# Antibody Fv variants against a bacterial FeoA-like domain

A phenylalanine on a β-strand is the only aromatic residue at this site on a bacterial ferrous iron transporter FeoA-like domain-containing protein. Around it lie aliphatic and charged side chains, several loops and an acidic C-terminal tail. All structures and effects described here were computed, and none was confirmed by experiment.

Target sequence: MYGKPKTLADLPELGFAIIRGSPGDAPLQARLRELGLCAGTDVEFERRAPLGDPMVVRFRGTRLCLRRAEAALIEVDPADEA

Starting antibody Fv: VH: QVQLVQSGAEVKKPGASVKVSCKASGYTFTSYSMHWVRQAPGQGLEYMGWINPKRGETNYAQKFQGRVTMTRDTSISTVYMEVRRLRSDDTAVYYCATSLSVGLVWGQGTLVTVSS VL: DIVMTQSPSSLSASVGDRVTITCRASQNLINMLHWYQHEPGKAPKLLIYAVDNLEGGVTSRFSGSGSGTDFTLTISTLQPEDFATYYCLQNFRLPFTFGGGTKVDIK

Here is the predicted structure of the unmutated complex.
């Protein structure tokens, strides 16, 4: 219920969210910040690869393939539910 | 040259509604969500929420849930932000902003004055 | 929410003065701290992004420094056009939060 924050790994297929934050200073997170990953940036989950991992996300007009563990490091604000 | 142009100042009475527009140009309107921020007199800036212009989806900051509605018209690259049941403490300059890069691009602001 | 504490809230200075404004965050922002100049009735203008990167078209009189939770904006030689209100903004984590602002007035 009010457990863990939602992450990019939690988005449903074809889901949309806004980056809430990506805490940490690992090389992946630093690279994502260089590509424009910052709070307020749009992301879309397009689909999982045929084997269920990695995930394909759209990010500043670019498709990125992320392992589920990598996507779990990226916090998101999903759209408000109706 | 990216530009966000907002509608003009409004004077409203308590209990009324106000709808502020923000027209975007210089970038692909549907590719970037629009954020709304306000500043009450003598106070800091306060985040209100966002709208995705492509999908029409929104997220409102907790303080504004139930009183704020954001919409858009993609044919004229414009987002709208409406505050209902206005109170005197809703008097503020309201800004639209978009996150095209690491920084925000802002509109010029719209003063909404709520007075008896 | 990440609390941004900006100081001073106002200052008076003369043309030619060196001005220093500080911003402290309640959490480590890494480098996701930005500085804006603002005049009433106008859009806030980005001066410095990611702590110390000068935005294109902004005079080199402006500089930024700091890391983590403590950040500084410096105006090396104050000019008449620099009398405005300055804000820090963090976009490390939503909601966006801002310092309370520093009004720089003519002495």
């Amino acid at each position: 219920m009010y457990g863990k924050p939602k992450t990019l790994a939690d988005l449903p297929e074809l889901g949309f969210a806004i980056i809430r934050g990506s805490p940490g200073d690992a090389p992946l997170q630093a690279r994502l910040r260089e590509l424009g990953l910052c709070a307020g940036t749009d992301v879309e989950f397009e689909r999982r690869a045929p084997l269920g991992d990695p995930m394909v996300v759209r990010f500043r007009g670019t498709r990125l393939c992320l392992r589920r563990a990598e996507a779990a490091l990226i916090e998101v604000d999903p759209a408000d539910e109706a | 040259q990216v530009q966000l142009v907002q509608s003009g100042a409004e004077v409203k009475k308590p209990g009324a509604s106000v709808k502020v527009s923000c027209k975007a140009s210089g970038y692909t309107f549907t590719s970037y969500s629009m954020h709304w921020v306000r500043q009450a007199p003598g106070q800091g800036l306060e985040y209100m929420g966002w709208i995705n212009p492509k999908r029409g989806e929104t997220n409102y900051a907790q303080k504004f849930q139930g009183r704020v509605t954001m919409t858009r018209d993609t044919s004229i690259s414009t987002v709208y932000m409406e505050v209902r049941r206005l109170r005197s403490d809703d008097t503020a300059v309201y800004y639209c902003a978009t996150s095209l890069s690491v920084g925000l691009v802002w509109g010029q602001g719209t003063l909404v004055t709520v007075s008896s | 929410d990440i609390v941004m504490t900006q100081s001073p809230s106002s200052l008076s200075a003369s043309v030619g003065d060196r001005v220093t404004i500080t911003c402290r965050a309640s959490q480590n922002l890494i480098n996701m701290l930005h500085w804006y100049q603002h005049e009433p009735g106008k859009a806030p203008k980005l001066l410095i992004y990611a702590v110390d990167n000068l935005e294109g078209g902004v005079t080199s009189r402006f500089s930024g420094s700091g890391s983590g939770t403590d950040f500084t904006l410096t105006i090396s030689t104050l000019q008449p056009e620099d009398f405005a209100t300055y804000y820090c903004l963090q976009n490390f984590r939503l909601p966006f939060t801002f310092g309370g602002g520093t009004k720089v007035d003519i002495k």

Residues are numbered sequentially along each chain, without an antibody numbering scheme. Each trial was made from, and compared with, the best design up to that point, called the parent sequence.

## Trial 1

The predicted affinity conferred by light-chain F92→W and L94→H fell far below that of the parent sequence. In CDR-L3, F92 had only grazed the target, whereas L94 had hydrogen-bonded through its backbone to target R20 and rested against R20 and A39. The variant could not be placed reliably. A polar histidine may have suited that nonpolar contact poorly, but the larger tryptophan could also have contributed.

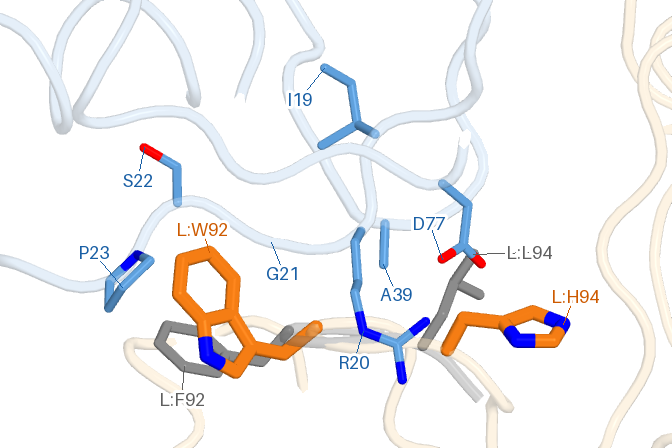
Light-chain F92→W and L94→H, overlaid on the parent pose near target R20, P23 and A39, with old side chains gray, new ones orange and target residues blue. Throughout, dashed lines are the polar contacts of just the one model drawn; some don't hold up in repeat predictions, and the text doesn't count them.

## Trial 2

Swapping in heavy-chain S101→D and light-chain L94→P was predicted to leave a much weaker binder. The backbone of S101, in CDR-H3, had hydrogen-bonded to target R60. No dependable binding arrangement emerged. Proline lacks an amide hydrogen and restricts the backbone, so it may have disrupted the pairing of position 94 with target R20, although its effect was not isolated.

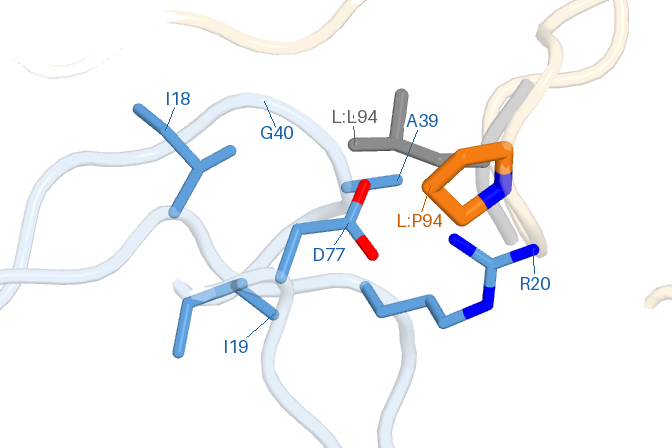
Light-chain L94→P, overlaid on the parent pose near target R20, A39 and G40.

## Trial 3

With heavy-chain N59→D and V102→S, affinity was estimated to be far lower than that of the parent sequence. N59, in CDR-H2, had hydrogen-bonded to the backbone of target P78 and lain against D80, while V102 had only brushed target C38. The variant's position on the target was uncertain. Aspartate would lose the amide donor and bring negative charge to the acidic tail, a plausible but unproven cause.

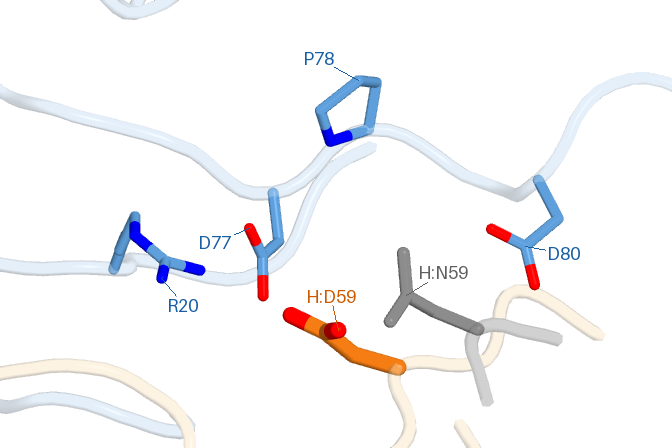
Heavy-chain N59→D, overlaid on the parent pose near target D77, P78 and D80.

## Trial 4

The heavy-chain changes Y32→D and R55→K severely compromised predicted affinity. Y32, in CDR-H1, had been marginal to the interface. R55, in CDR-H2, had lain against target F16, hydrogen-bonded to the L14 backbone and formed a salt bridge with E44. No trustworthy complex was obtained. Lysine keeps the charge but lacks the flat guanidinium group that may have served these contacts together, and D32 could separately have repelled target D42.

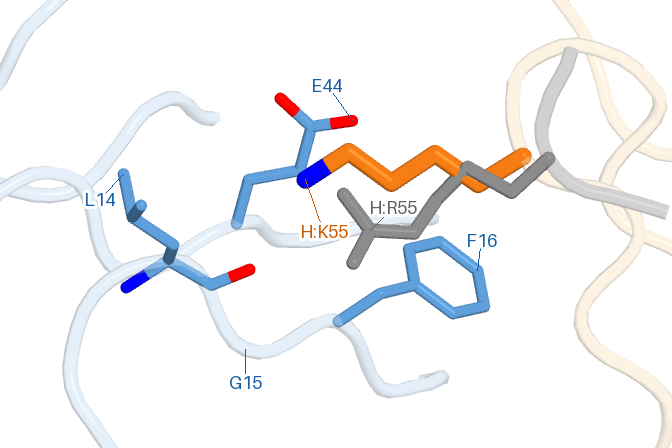
Heavy-chain R55→K, overlaid on the parent pose near target L14, F16 and E44.

## Trial 5

The light-chain N91→H and L94→F variant showed much poorer predicted binding. N91 had paired its backbone with that of target A39, next to the contacts of L94. The variant's placement was unresolved. The rings may have crowded this close approach to the target, though neither was tested alone.

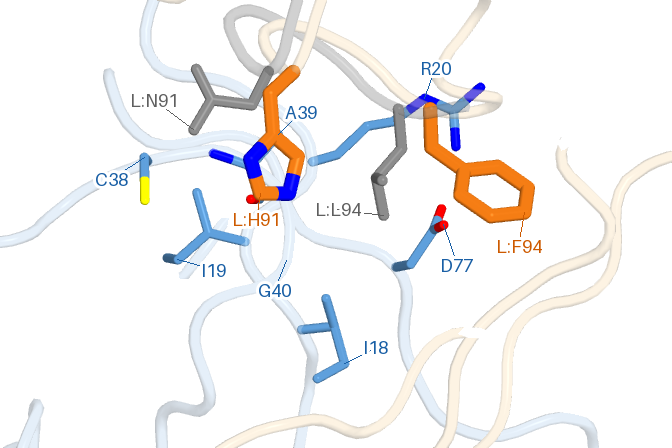
Light-chain N91→H and L94→F, overlaid on the parent pose near target R20, C38, A39 and G40.

## Trial 6

The modelled affinity conferred by heavy-chain N52→E and light-chain F92→P trailed far behind that of the parent sequence. N52 had rested on target F16, and F92 had made only glancing contacts. No credible pose was found. Glutamate may have been repelled by nearby target D42, or proline may have distorted CDR-L3.

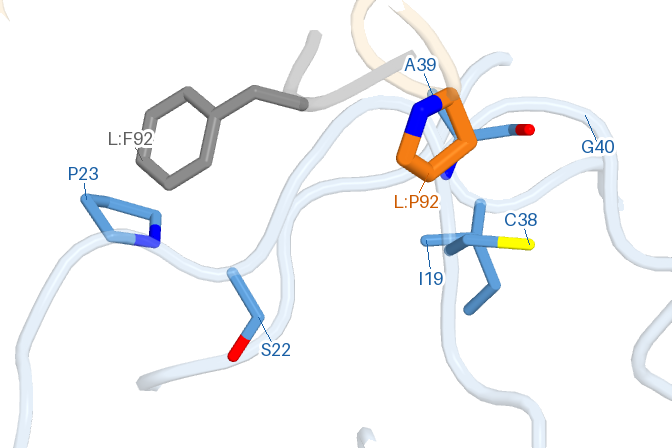
Light-chain F92→P, overlaid on the parent pose near target S22, P23 and A39.

## Trial 7

Swapping in heavy-chain S33→R was expected to weaken the binder greatly. This CDR-H1 serine had hydrogen-bonded to target D42 through both backbone and side chain. With arginine, the complex could not be modelled with confidence. Although its charge complemented D42, arginine was probably too long for a position so close to the target.

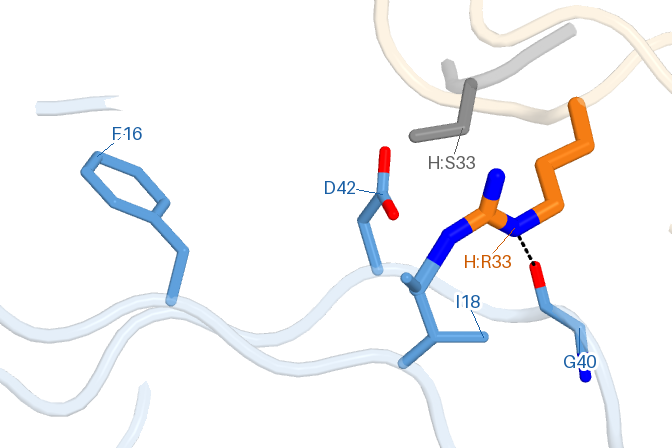
Heavy-chain S33→R near target F16, I18, G40 and D42.

## Trial 8

The heavy-chain N59→S variant's affinity was estimated to be higher than that of the parent sequence. Serine gave up the contacts with target P78 and D80 and made no persistent ones itself. Elsewhere, light-chain I30 gained contact with target G24 and R33, while light-chain M32 exchanged R33 for S22. The local contacts did not explain the gain. S59 was carried forward.

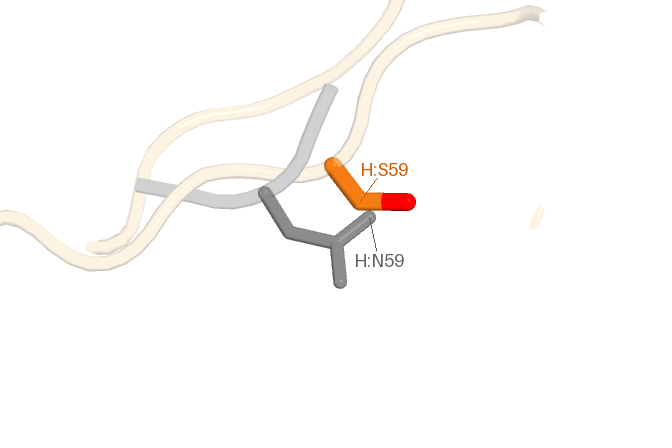
Heavy-chain N59→S, with the old binder overlaid on the new pose and no target residue close enough to be drawn.

## Trial 9

The heavy-chain changes H35→F and S59→N boosted predicted affinity. H35 had no stable target contact in this parent, whereas F35 settled against target G40. The restored N59 hydrogen-bonded to target D80 and the P78 backbone. The pose shifted, recovering the bonds from heavy-chain S33 to target D42 and the contact of heavy-chain W50 with F16, while heavy-chain S31 and Y32 lost contacts.

Both changes were kept. The new parent sequence differed from the start only by H35→F, so that change accounted for the net gain since the start, perhaps because glycine leaves a flat surface for a nonpolar ring to cover.

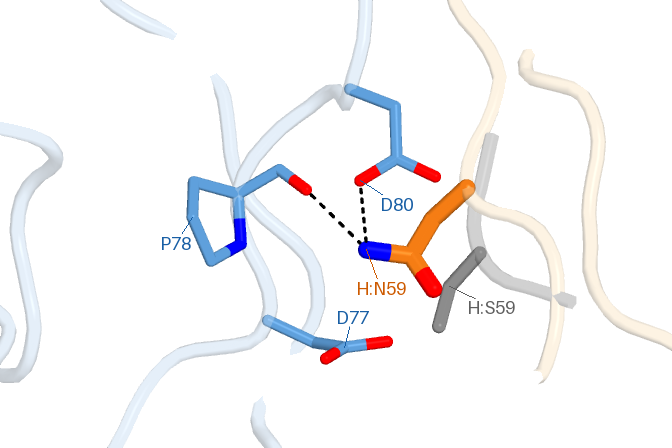
Heavy-chain S59→N near target D77, P78 and D80, with the old binder overlaid on the new pose.

## Trial 10

The heavy-chain L100→Y and S101→Y variant showed poorer predicted binding. Y100 retained the backbone hydrogen bond to target R60, but Y101 lost its own and only skimmed that residue. A new bond from heavy-chain S99 to the target G40 backbone did not make up the difference. Since CDR-H3 held R60 mainly through its backbone, the rings apparently offered little.

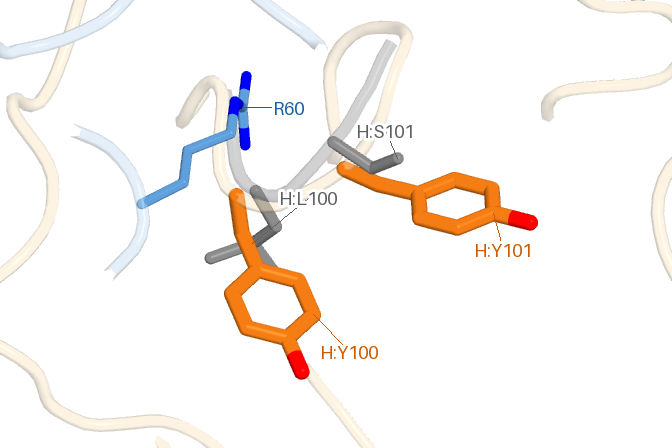
Heavy-chain L100→Y and S101→Y near target R60.

## Trial 11

The predicted affinity conferred by heavy-chain S33→N was far below that of the parent sequence. Asparagine hydrogen-bonded to the target G40 backbone and lost serine's bonds to D42. Heavy-chain W50 also lost its contacts with target F16, D77 and A79. Together with trial 7, this suggested that position 33 needed a small side chain able to reach D42 without displacing its neighbors.

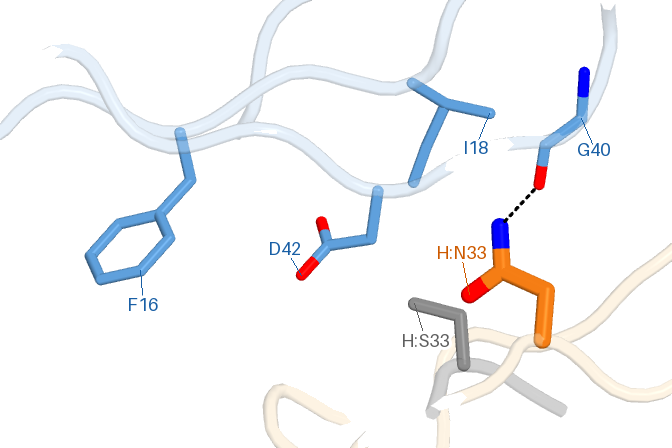
Heavy-chain S33→N near target F16, I18, G40 and D42.

## Trial 12

Swapping in heavy-chain S101→D and light-chain I30→V was predicted to give a far weaker binder. D101 formed no salt bridge with target R60 and lost the backbone hydrogen bond to it. In CDR-L1, the shorter V30 still met target R33 but no longer reached D25. Either loss could have mattered.

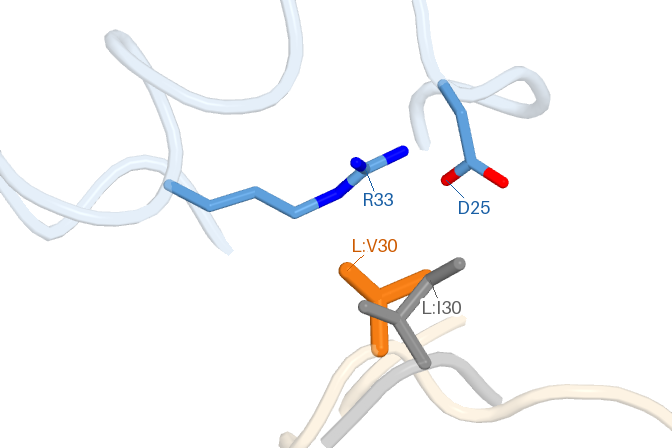
Light-chain I30→V near target D25 and R33.

## Trial 13

The light-chain M32→I variant's affinity was estimated to be lower than that of the parent sequence. Methionine, in CDR-L1, had spanned target R33 and C38, whereas isoleucine touched only R33. A long, flexible side chain probably reached the cysteine more easily than a shorter, β-branched one.

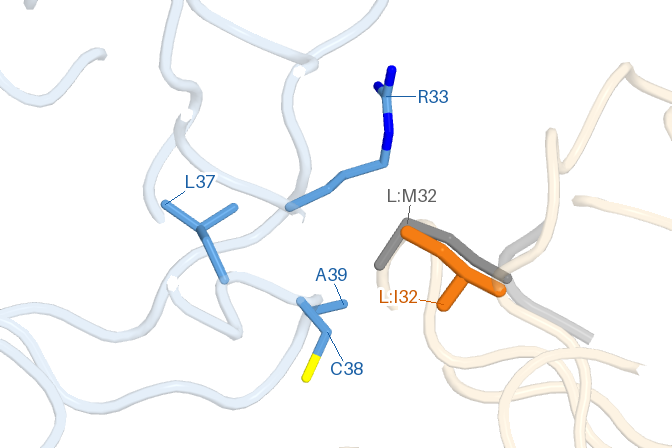
Light-chain M32→I near target R33, L37 and C38.

## Trial 14

The changes heavy-chain S99→Y and light-chain R93→E sharply reduced predicted affinity. Y99 pressed against target C38, G40 and R60 but lost the backbone hydrogen bond to R60. R93 had formed a salt bridge with target E75 while lying against the like-charged R20; E93 lost that bridge and formed none with R20. Heavy-chain N52 also lost a bond to target D42, and light-chain N91 its contact with C38. Tyrosine's bulk or glutamate's charge could have been responsible.

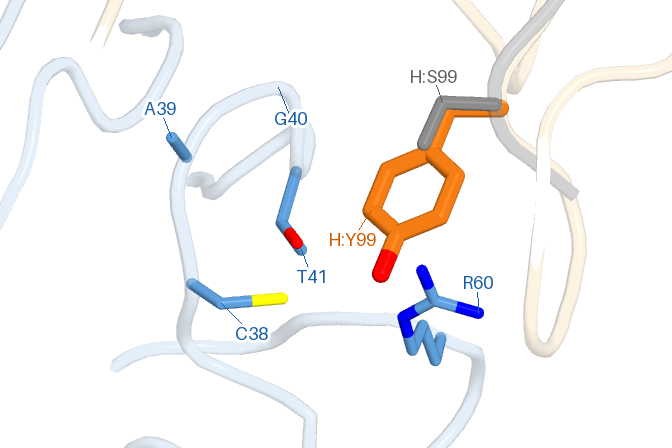
Heavy-chain S99→Y near target C38, G40 and R60.

## Trial 15

The variant with heavy-chain E57→L and light-chain R93→L showed better predicted binding. E57, in CDR-H2, had touched target A79, and L57 added contact with F16 while removing a negative charge near the acidic tail. L93 gave up the salt bridge with target E75, escaped the like charge of R20 and lay against G21 and P23. Light-chain F92 also gained contact with target P23. Nonpolar contact seemed to suit both places, although the contributions could not be separated. Both changes were carried forward.

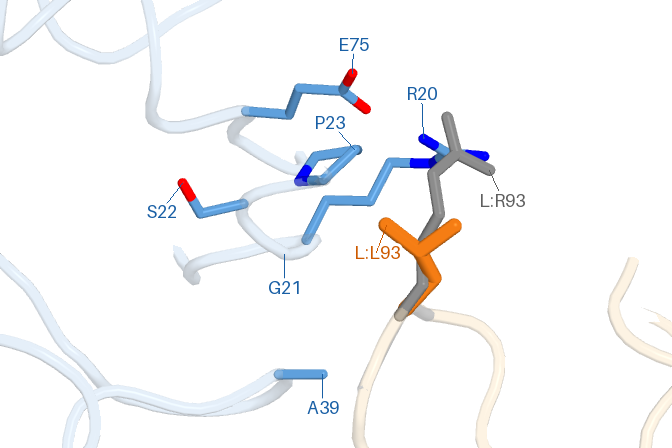
Light-chain R93→L near target R20, G21, P23 and E75.

## Trial 16

The predicted affinity conferred by heavy-chain T58→I exceeded that of the parent sequence. Isoleucine preserved this CDR-H2 position's backbone pairing with target D80 and added side-chain contact with D80 and A82. That extra nonpolar surface probably outweighed the contacts with the tail lost by heavy-chain W50, N59 and Y60. Light-chain L94 also gained contact with target G40. I58 was kept.

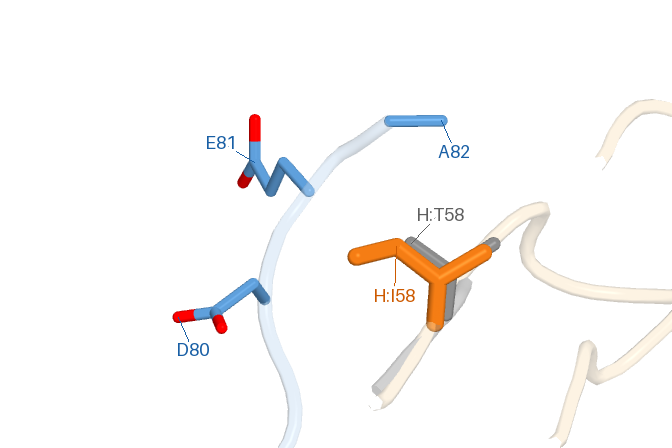
Heavy-chain T58→I near target D80, E81 and A82.

## Trial 17

Swapping in heavy-chain L100→I was predicted to leave an about equally good binder. Both residues hydrogen-bonded to target R60 through the backbone, which probably explained the tolerance. Neighboring heavy-chain S99 exchanged a bond to target R60 for one to the G40 backbone. The change was not adopted.

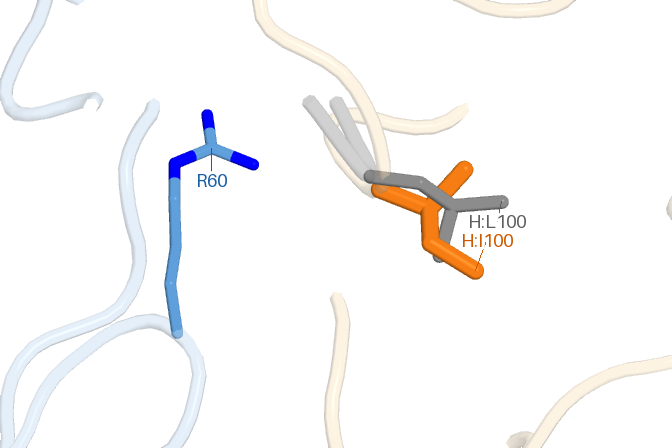
Heavy-chain L100→I near target R60.

## Trial 18

The light-chain N91→M variant's affinity was estimated to be close to that of the parent sequence. Methionine lost the contact with target C38 and the backbone pairing with A39. Heavy-chain W50 and L57 left target F16, and heavy-chain S101 lost its bond to R60. New contacts from heavy-chain Y32, F35 and W50 to target R60, I18 and D77, respectively, may have compensated. N91 was retained.

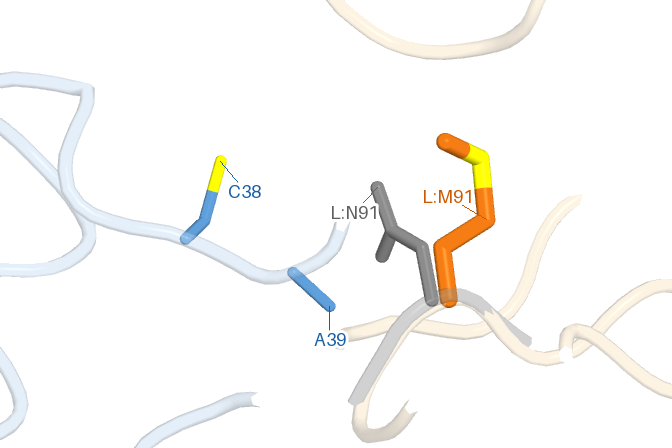
Light-chain N91→M near target C38 and A39.

## Final design

The best design came from trial 16 and carried heavy-chain H35→F, E57→L and T58→I with light-chain R93→L. Its interface was modelled with confidence, and its predicted binding was far better than that of the starting Fv.

Final sequence: VH: QVQLVQSGAEVKKPGASVKVSCKASGYTFTSYSMFWVRQAPGQGLEYMGWINPKRGLINYAQKFQGRVTMTRDTSISTVYMEVRRLRSDDTAVYYCATSLSVGLVWGQGTLVTVSS VL: DIVMTQSPSSLSASVGDRVTITCRASQNLINMLHWYQHEPGKAPKLLIYAVDNLEGGVTSRFSGSGSGTDFTLTISTLQPEDFATYYCLQNFLLPFTFGGGTKVDIK

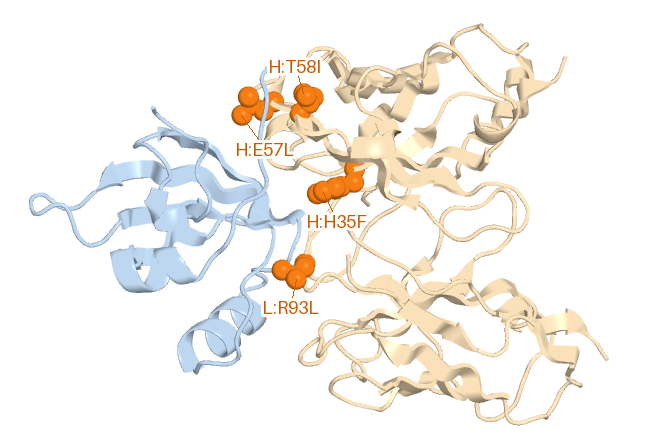
The final complex, with the target pale blue, the binder pale orange and side chains that differ from the start as orange spheres.

## What the target wants from a binder

The predictions favored a conserved polar core with added nonpolar contact around it. Heavy-chain S33 was the clearest requirement, a small hydroxyl residue facing target D42. Heavy-chain W50, N52, R55 and L57 gathered around target F16, with heavy-chain K54 and R55 supplying positive charge to E44. The backbone of heavy-chain residues 99 to 101 held target R60, and the backbones of light-chain N91 and L94 paired with target A39 and R20.

The favored nonpolar residues were heavy-chain F35 over target G40, heavy-chain I58 along the tail, and flexible light-chain M32 reaching target C38. Leucines at heavy-chain 57 and light-chain 93, near target F16 and P23, were favored as a pair. Heavy-chain L100→I and light-chain N91→M were tolerated.

The predictions argued against enlarging heavy-chain S33 or branching light-chain M32. They also disfavored every variant that replaced light-chain L94, put tyrosine into heavy-chain positions 99 to 101, or introduced proline or an acidic residue, although all of those carried paired changes and no single one could be blamed.